Researcher: How does a small protein grip a surface where greasy side chains lie among charged and polar ones? That is the problem on this CheW-like domain-containing protein from Nitrosococcus.

The target is: MSPDSIAMTSLRRLIGYQVQHQGIPCQIVEVLEEGPVLVLQEIACNRVIQPDQFGKARRWVPQILEIRVRGSSGQLTPGFLDLGVVQFLLP

The starting minibinder is: QEEYRVRADGVDFDVRRVPGKPYYEGRAERNGIIYESVIAVLLPDSILRLRFLDEDNNLMTYEARVPQ

Computed backbone of the complex, before any changes:
Amino acid sequence: MSPDSIAMTSLRRLIGYQVQHQGIPCQIVEVLEEGPVLVLQEIACNRVIQPDQFGKARRWVPQILEIRVRGSSGQLTPGFLDLGVVQFLLP
Amino acid sequence: QEEYRVRADGVDFDVRRVPGKPYYEGRAERNGIIYESVIAVLLPDSILRLRFLDEDNNLMTYEARVPQ
């Protein structure tokens, strides 16, 4: 099947999926049309933090990761393929 | 637009454009809890779509109309 069979609407169905990136659990939180690019955030454990000494809450800021779907030649990138989500895009 | 401060469905958002990127990041405040994992994208028709993971890692989605 050609690379053209992966449409933006199909990629947007991945939003909410949990994936591993280099052994780190992440969630796909957005898809950017230019590229296309998947935006991932690390799934944080215990991010809710006690208020600081001034009564203000502090939170861990999760890492944002960008995974390009296609390379310059239109081929699927290794970074995208390594997420293991292609089977969810098939008809 | 460099920064948006919006309210949607009782949630207050403060997001700022990531330099060189087509999206915004920032925080949400809901019922006194601050979530600093907000990602927002400006859609056509001046709609800002905002998403964040809650304390149970549920992906929450909100939309707010913003000034042009």
């Amino acid at each position: 099947m050609s690379p053209d069979s992966i449409a933006m609407t199909s990629l947007r169905r991945l939003i909410g999926y949990q994936v591993q990136h280099q052994g780190i659990p992440c969630q796909i939180v957005e898809v950017l049309e230019e590229g296309p690019v998947l935006v991932l955030q690390e799934i944080a454990c215990n991010r809710v933090i006690q208020p600081d000494q001034f009564g203000k809450a502090r939170r861990w800021v999760p890492q944002i990761l960008e995974i390009r779907v296609r390379g310059s030649s239109g081929q699927l990138t290794p970074g995208f393929l390594d997420l293991g989500v292609v089977q969810f895009l098939l008809p | 637009q460099e920064e948006y401060r919006v309210r949607a469905d009782g949630v207050d958002f403060d997001v700022r454009r990531v330099p060189g990127k087509p999206y915004y990041e920032g925080r949400a405040e809901r019922n006194g809890i601050i979530y600093e994992s907000v990602i927002a994208v400006l859609l056509p028709d001046s709609i800002l779509r905002l998403r964040f993971l809650d304390e149970d890692n549920n992906l929450m989605t909100y939309e707010a109309r913003v000034p042009q």

Modeller: All the structures are computed, and each effect comes from comparing predicted interfaces, not from measurement. The binder initially lays its strands across the target's Val29, Leu32 and Ile64, while its Lys21 pairs with target Glu66, and its Arg49 and Arg51 with target Glu30. Each mutant is compared with the baseline, the best design so far.

Researcher: What happens with Ser37 to Tyr and Leu53 to Val in the binder?

Modeller: The mutant is predicted to bind more weakly. Tyr37 still meets target Pro62 but loses the serine's backbone hydrogen bond to target Gln41. The shorter Val53 only grazes target Gln27, which leucine rested against. Either loss could matter.

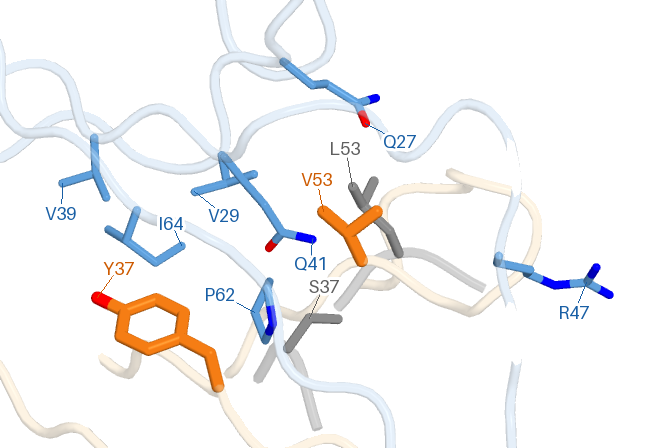
Ser37 to Tyr and Leu53 to Val near target Gln27, Gln41 and Pro62, with old side chains gray, new ones orange and target residues blue. Each close-up shows one of several predicted models, with close polar atoms joined by dashes; the description keeps to bonds found in a majority of the models.

Researcher: And Ile39 to Phe with Ala64 to Arg?

Modeller: It ranks worse. Phe39 keeps the contacts with target Glu30 and Ile64 and adds target Val39, while binder position 64 makes no lasting contact either way. The contacts don't explain the decline.

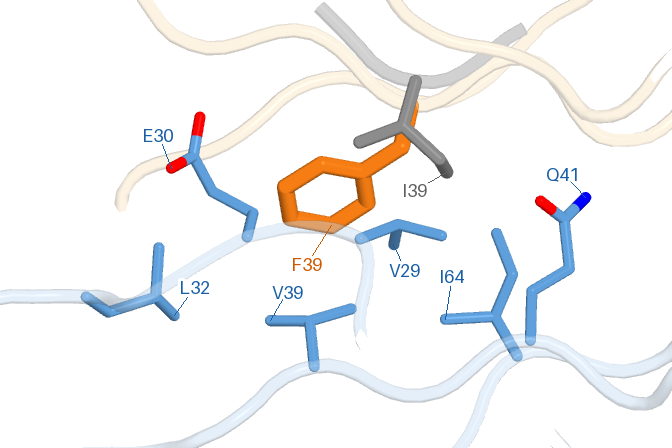
Ile39 to Phe beside target Glu30, Val39 and Ile64.

Researcher: Tyr23 to Phe, together with Arg51 to Phe?

Modeller: This is far inferior by the score, with no reliable binding position. The replacements remove the hydroxyl that bonded to target Glu66 and a charge that paired with target Glu30, so their effects can't be separated.

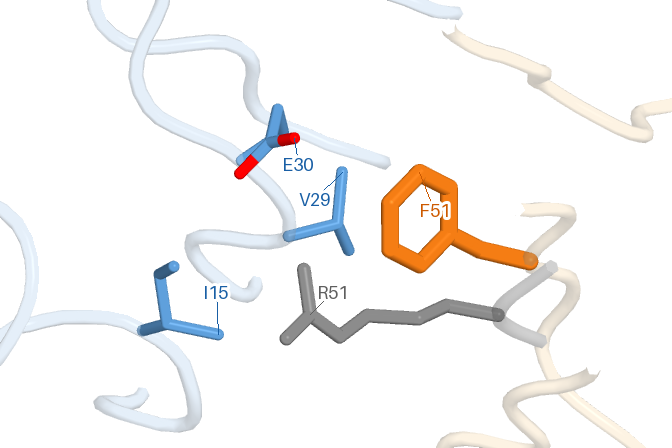
Arg51 to Phe near target Ile15, Val29 and Glu30.

Researcher: What about Lys21 to Arg?

Modeller: That is predicted to boost binding. Both residues form a salt bridge from this binder loop to target Glu66. Arginine's broad, flat charged group may suit the carboxylate better. Arg21 enters the baseline.

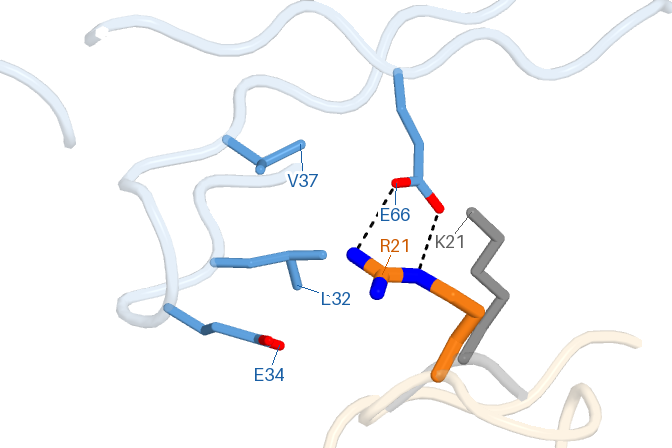
Lys21 to Arg near target Leu32 and Glu66.

Researcher: Pro22 to Val with Leu59 to His?

Modeller: The modelled interaction gets much weaker, and the binder has no dependable placement. Pro22 lay against target Leu32, and Leu59 against target Val29. A looser loop or a polar ring on a greasy patch could be responsible.

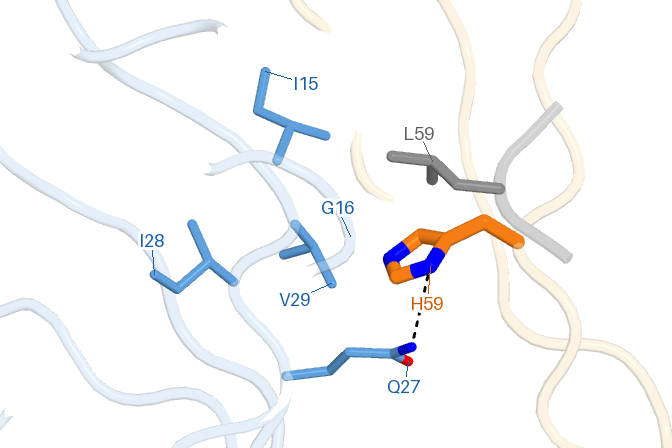
Leu59 to His near target Ile15, Gln27 and Val29.

Researcher: How do Ile33 to Arg and Glu55 to Tyr fare?

Modeller: They rank better, and both are kept. Position 33 has no consistent target contact, and Tyr55, in a loop, just brushes target Arg47. Binder Ser37 and Asn57 gain backbone-mediated hydrogen bonds to target Pro62 and Gln27 respectively, so the benefit may be indirect.

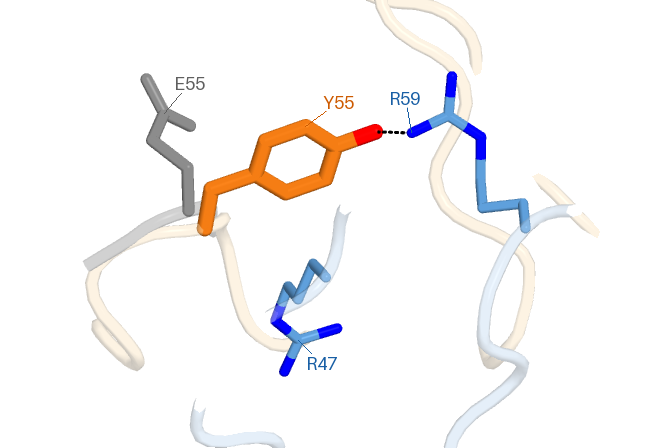
Glu55 to Tyr near target Arg47 and Arg59.

Researcher: Glu29 to Val and Leu53 to Asn?

Modeller: This mutant is predicted to bind more tightly and becomes the baseline. Binder position 29 stays out of contact. Asn53 trades leucine's packing against target Gln27, Val29 and Gln41 for a hydrogen bond to that Gln27, amide to amide. Binder Tyr23 also reaches target Val39 and Ile64.

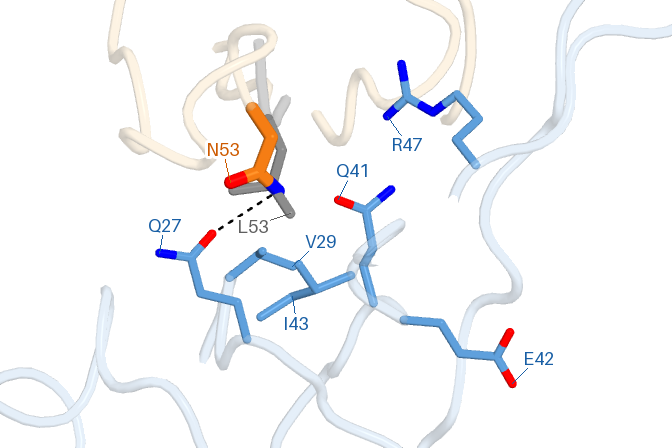
Leu53 to Asn among target Gln27, Val29 and Gln41.

Researcher: Suppose Ile34 to Leu, Ile39 to Leu, Arg49 to Gln and Arg51 to Phe come together.

Modeller: They rank far worse, with no trustworthy arrangement of the complex. Both salt bridges to target Glu30 are removed, a plausible cause, though the leucines also reshape a contacting binder strand.

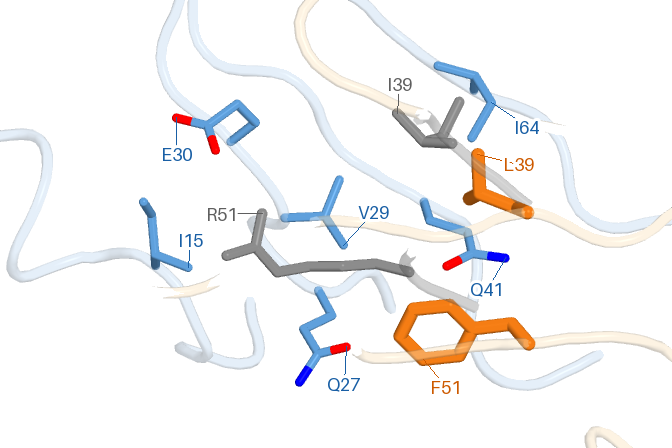
Ile39 to Leu and Arg51 to Phe around target Val29, Glu30 and Ile64.

Researcher: Pro22 to Leu with Val38 to Thr?

Modeller: The pair is predicted to diminish binding sharply. Leu22 gives up proline's contact with target Leu32 and only skims target Glu34. Thr38 gains a faint contact with target Gln41. Proline may hold the loop in shape, but it is not replaced alone here.

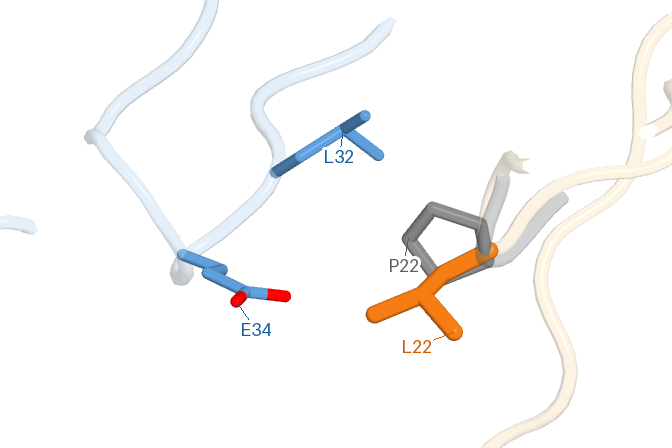
Pro22 to Leu near target Leu32 and Glu34.

Researcher: What does Asn53 to Leu do by itself?

Modeller: It is inferior by the score. Leucine recovers its packing, but the hydrogen bond to target Gln27 disappears, as do binder Tyr23's added contacts. In this setting asparagine is preferred, so it stays.

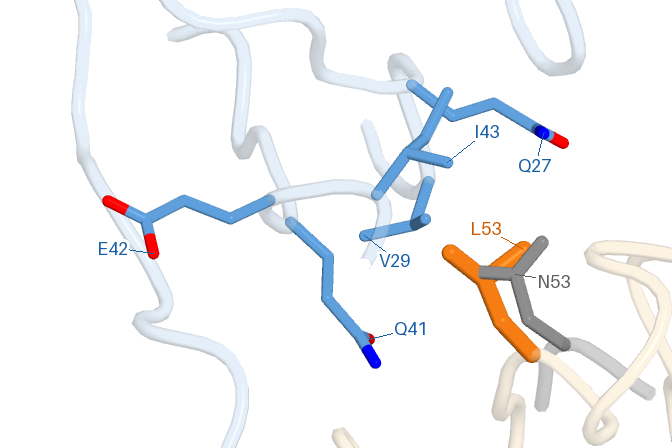
Asn53 to Leu among target Gln27, Val29 and Gln41.

Researcher: And Ile39 to His?

Modeller: The modelled interaction becomes far weaker. In this baseline, Ile39 sits against target Val29, Gln41 and Ile64. Histidine keeps the first, leaves the other two and meets target Glu30 and Val39, while binder Leu59 loses target Val29. A polar ring probably fits this largely greasy spot poorly.

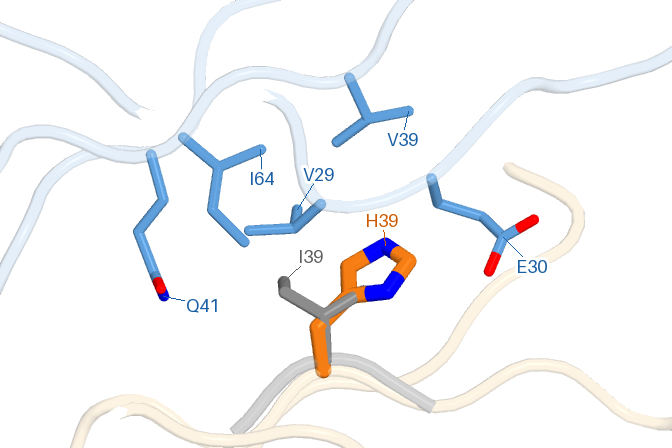
Ile39 to His among target Val29, Glu30, Val39 and Ile64.

Researcher: What of Ser37 to Asn, Ile39 to Val, Arg51 to Pro and Asn53 to Leu?

Modeller: This mutant is superior by the score, and all four are carried forward. Asn37 lies against the target's Val61, Pro62 and Ile64 and bonds to that proline's backbone. Binder Val39 retains target Ile64. Pro51 gives up a salt bridge and a hydrogen bond but rests on target Val29 and Glu30, and Leu53 meets target Gln27 and Gln41.

Binder Tyr55 now reaches target Trp60, and binder Asn57 bonds to the backbone of target Ala44. No replacement can take sole credit, but a leucine that was unfavorable alone can belong to a better combination.

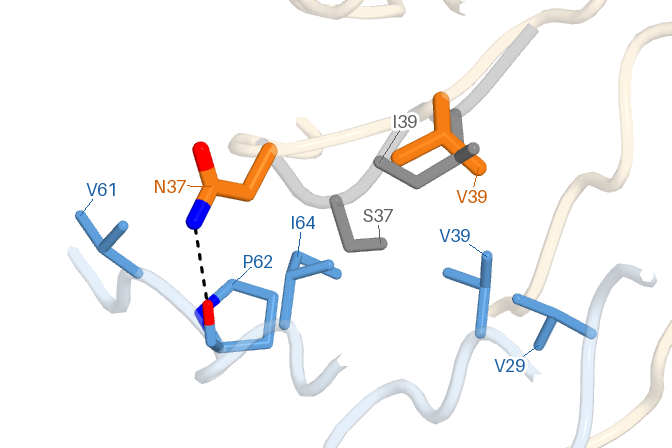
Ser37 to Asn and Ile39 to Val near target Val61, Pro62 and Ile64, with the old binder laid onto the new pose.

Researcher: Arg5 to Phe and Ser46 to Gly?

Modeller: The ranking is about the same. Neither position holds a contact with the target before or after, and the baseline stands.

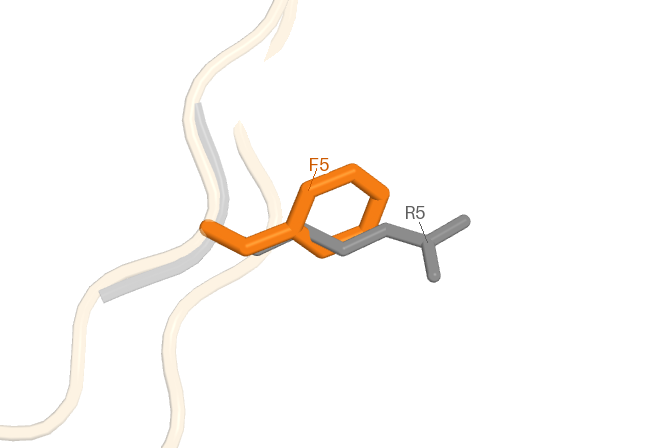
Arg5 to Phe, with no target residue close enough to draw.

Researcher: Arg49 to Gln with Leu59 to Phe?

Modeller: It is predicted to bind much more weakly. Gln49 loses the salt bridge to target Glu30, now the only one there. Phe59 adds contacts with target Ile15 and Gly16, but binder Tyr55 leaves target Trp60. Lost charge pairing may outweigh the added surface, or the ring may shift the binder.

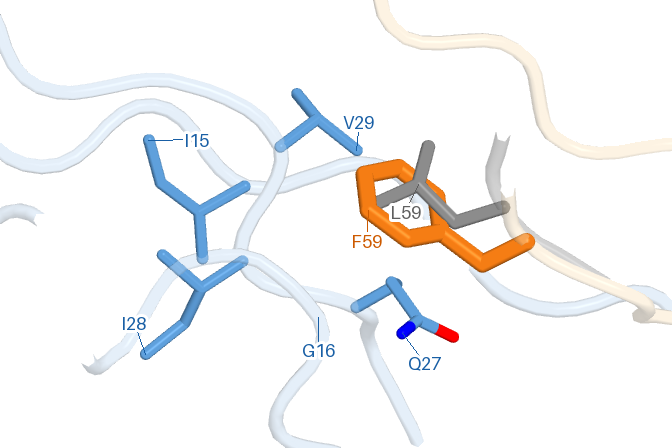
Leu59 to Phe beside target Ile15, Gly16, Gln27 and Val29.

Researcher: How about Asn37 to Thr and Leu53 to His?

Modeller: That ranks far worse. His53 hydrogen bonds to target Gln27 and Gln41, and Thr37 makes a backbone bond to that Gln41, but position 37 lets go of target Val61 and Pro62. Binder contacts with target Leu32 and Trp60 also vanish. The new bonds apparently don't repay these losses.

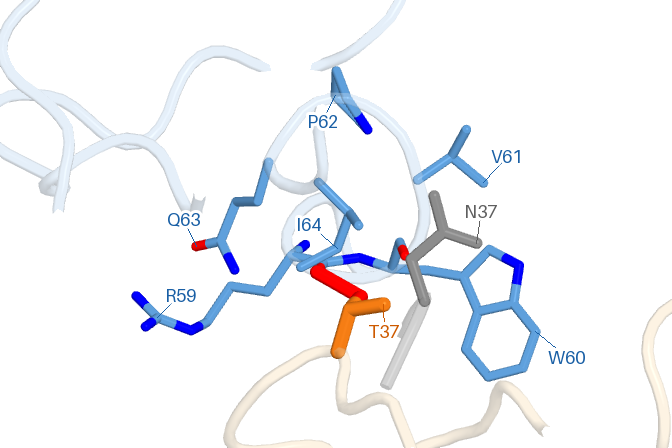
Asn37 to Thr near target Val61, Pro62 and Ile64.

Researcher: Asn31 to Asp?

Modeller: Predicted binding is essentially unchanged, and the replacement is not kept. This binder loop position makes no regular target contact with either side chain, though binder Leu59 slips off target Gln27.

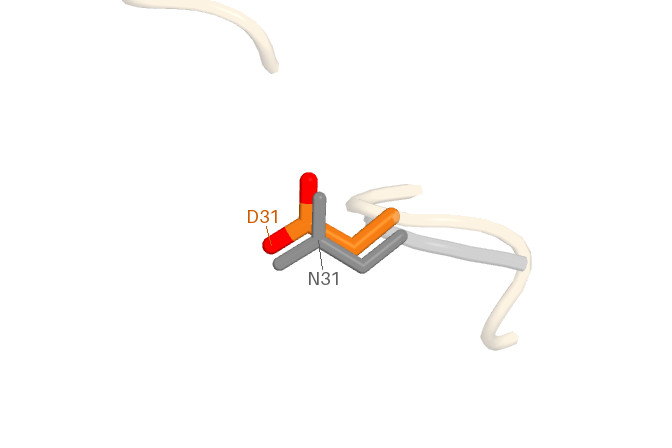
Asn31 to Asp, with no target residue near enough to show.

Researcher: Asp12 to Pro with Arg21 to Lys?

Modeller: The modelled interaction gets much weaker. Lys21 still pairs with target Glu66, and position 12 has no steady partner on the target, so contacts explain little. Lysine ranked below arginine earlier, and proline may also disturb the binder's second strand.

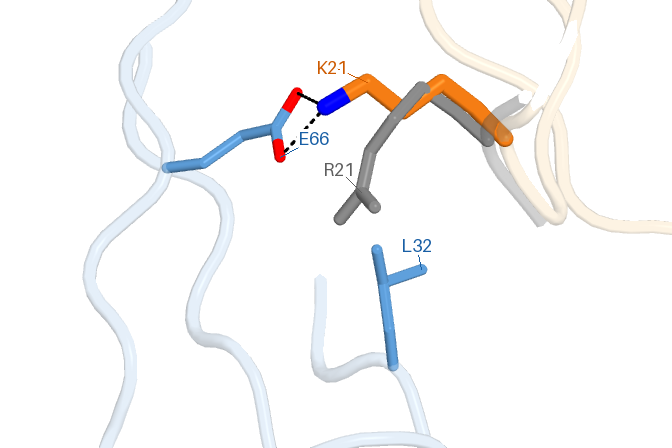
Arg21 to Lys near target Leu32 and Glu66.

Researcher: And Tyr23 to Glu with Asn57 to Asp?

Modeller: They are predicted to diminish binding greatly, leaving the binder's position uncertain. Tyr23 covered target Leu32 and bonded to target Glu66, which a glutamate would probably repel. Asn57 bonded to target Gln27 and the backbone of target Ala44, and aspartate lacks its side-chain hydrogen bond donor.

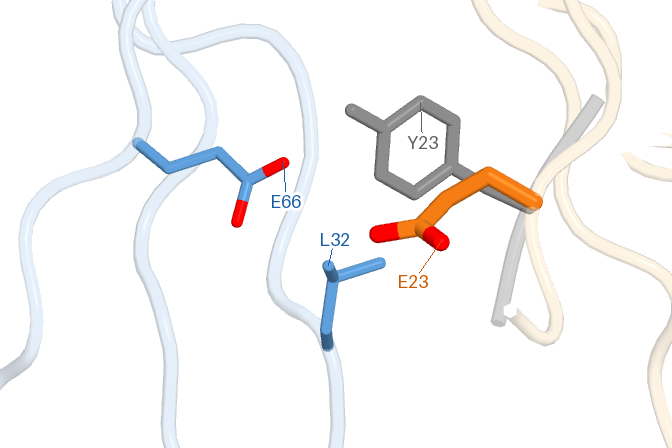
Tyr23 to Glu near target Leu32 and Glu66, with the mutant laid onto the baseline's pose.

Researcher: Which design comes out best overall?

Modeller: The one with Lys21 to Arg, Glu29 to Val, Ile33 to Arg, Ser37 to Asn, Ile39 to Val, Arg51 to Pro and Glu55 to Tyr, with leucine back at 53. It ranks far better than the start, and its predicted interface is confident.

Its sequence is: QEEYRVRADGVDFDVRRVPGRPYYEGRAVRNGRIYENVVAVLLPDSILRLPFLDYDNNLMTYEARVPQ

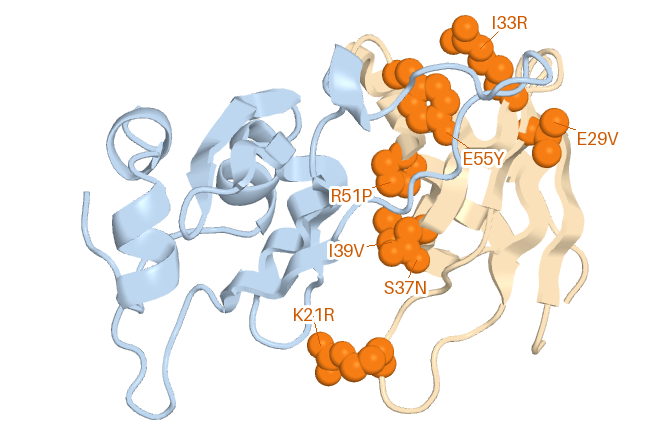
The final complex, with the target pale blue, the binder pale orange and side chains that differ from the start as orange spheres.

Researcher: So what does this target want from a binder?

Modeller: The predictions favor positive partners for two target glutamates: binder Arg21 for Glu66 and binder Arg49 for Glu30. Binder Pro22 and Tyr23 cover target Leu32, with the tyrosine also bonding to target Glu66. Modest nonpolar side chains at binder positions 39, 51 and 59 suit the target's Ile64 and Val29, although arginine also serves at 51.

At the edges, binder Asn37 and Asn57 bond to the target's backbone, and binder Tyr55 lies against target Ile49 and Trp60. Position 53 takes asparagine or leucine depending on its surroundings.

The predictions argue against histidine at binder position 39. Less certainly, because these changes come in combinations, they disfavor rings such as phenylalanine at 39, 51 or 59, losing Pro22, Tyr23 or Arg49, and placing an acid beside target Glu66. Extra contacts count for little in these models when existing ones are displaced.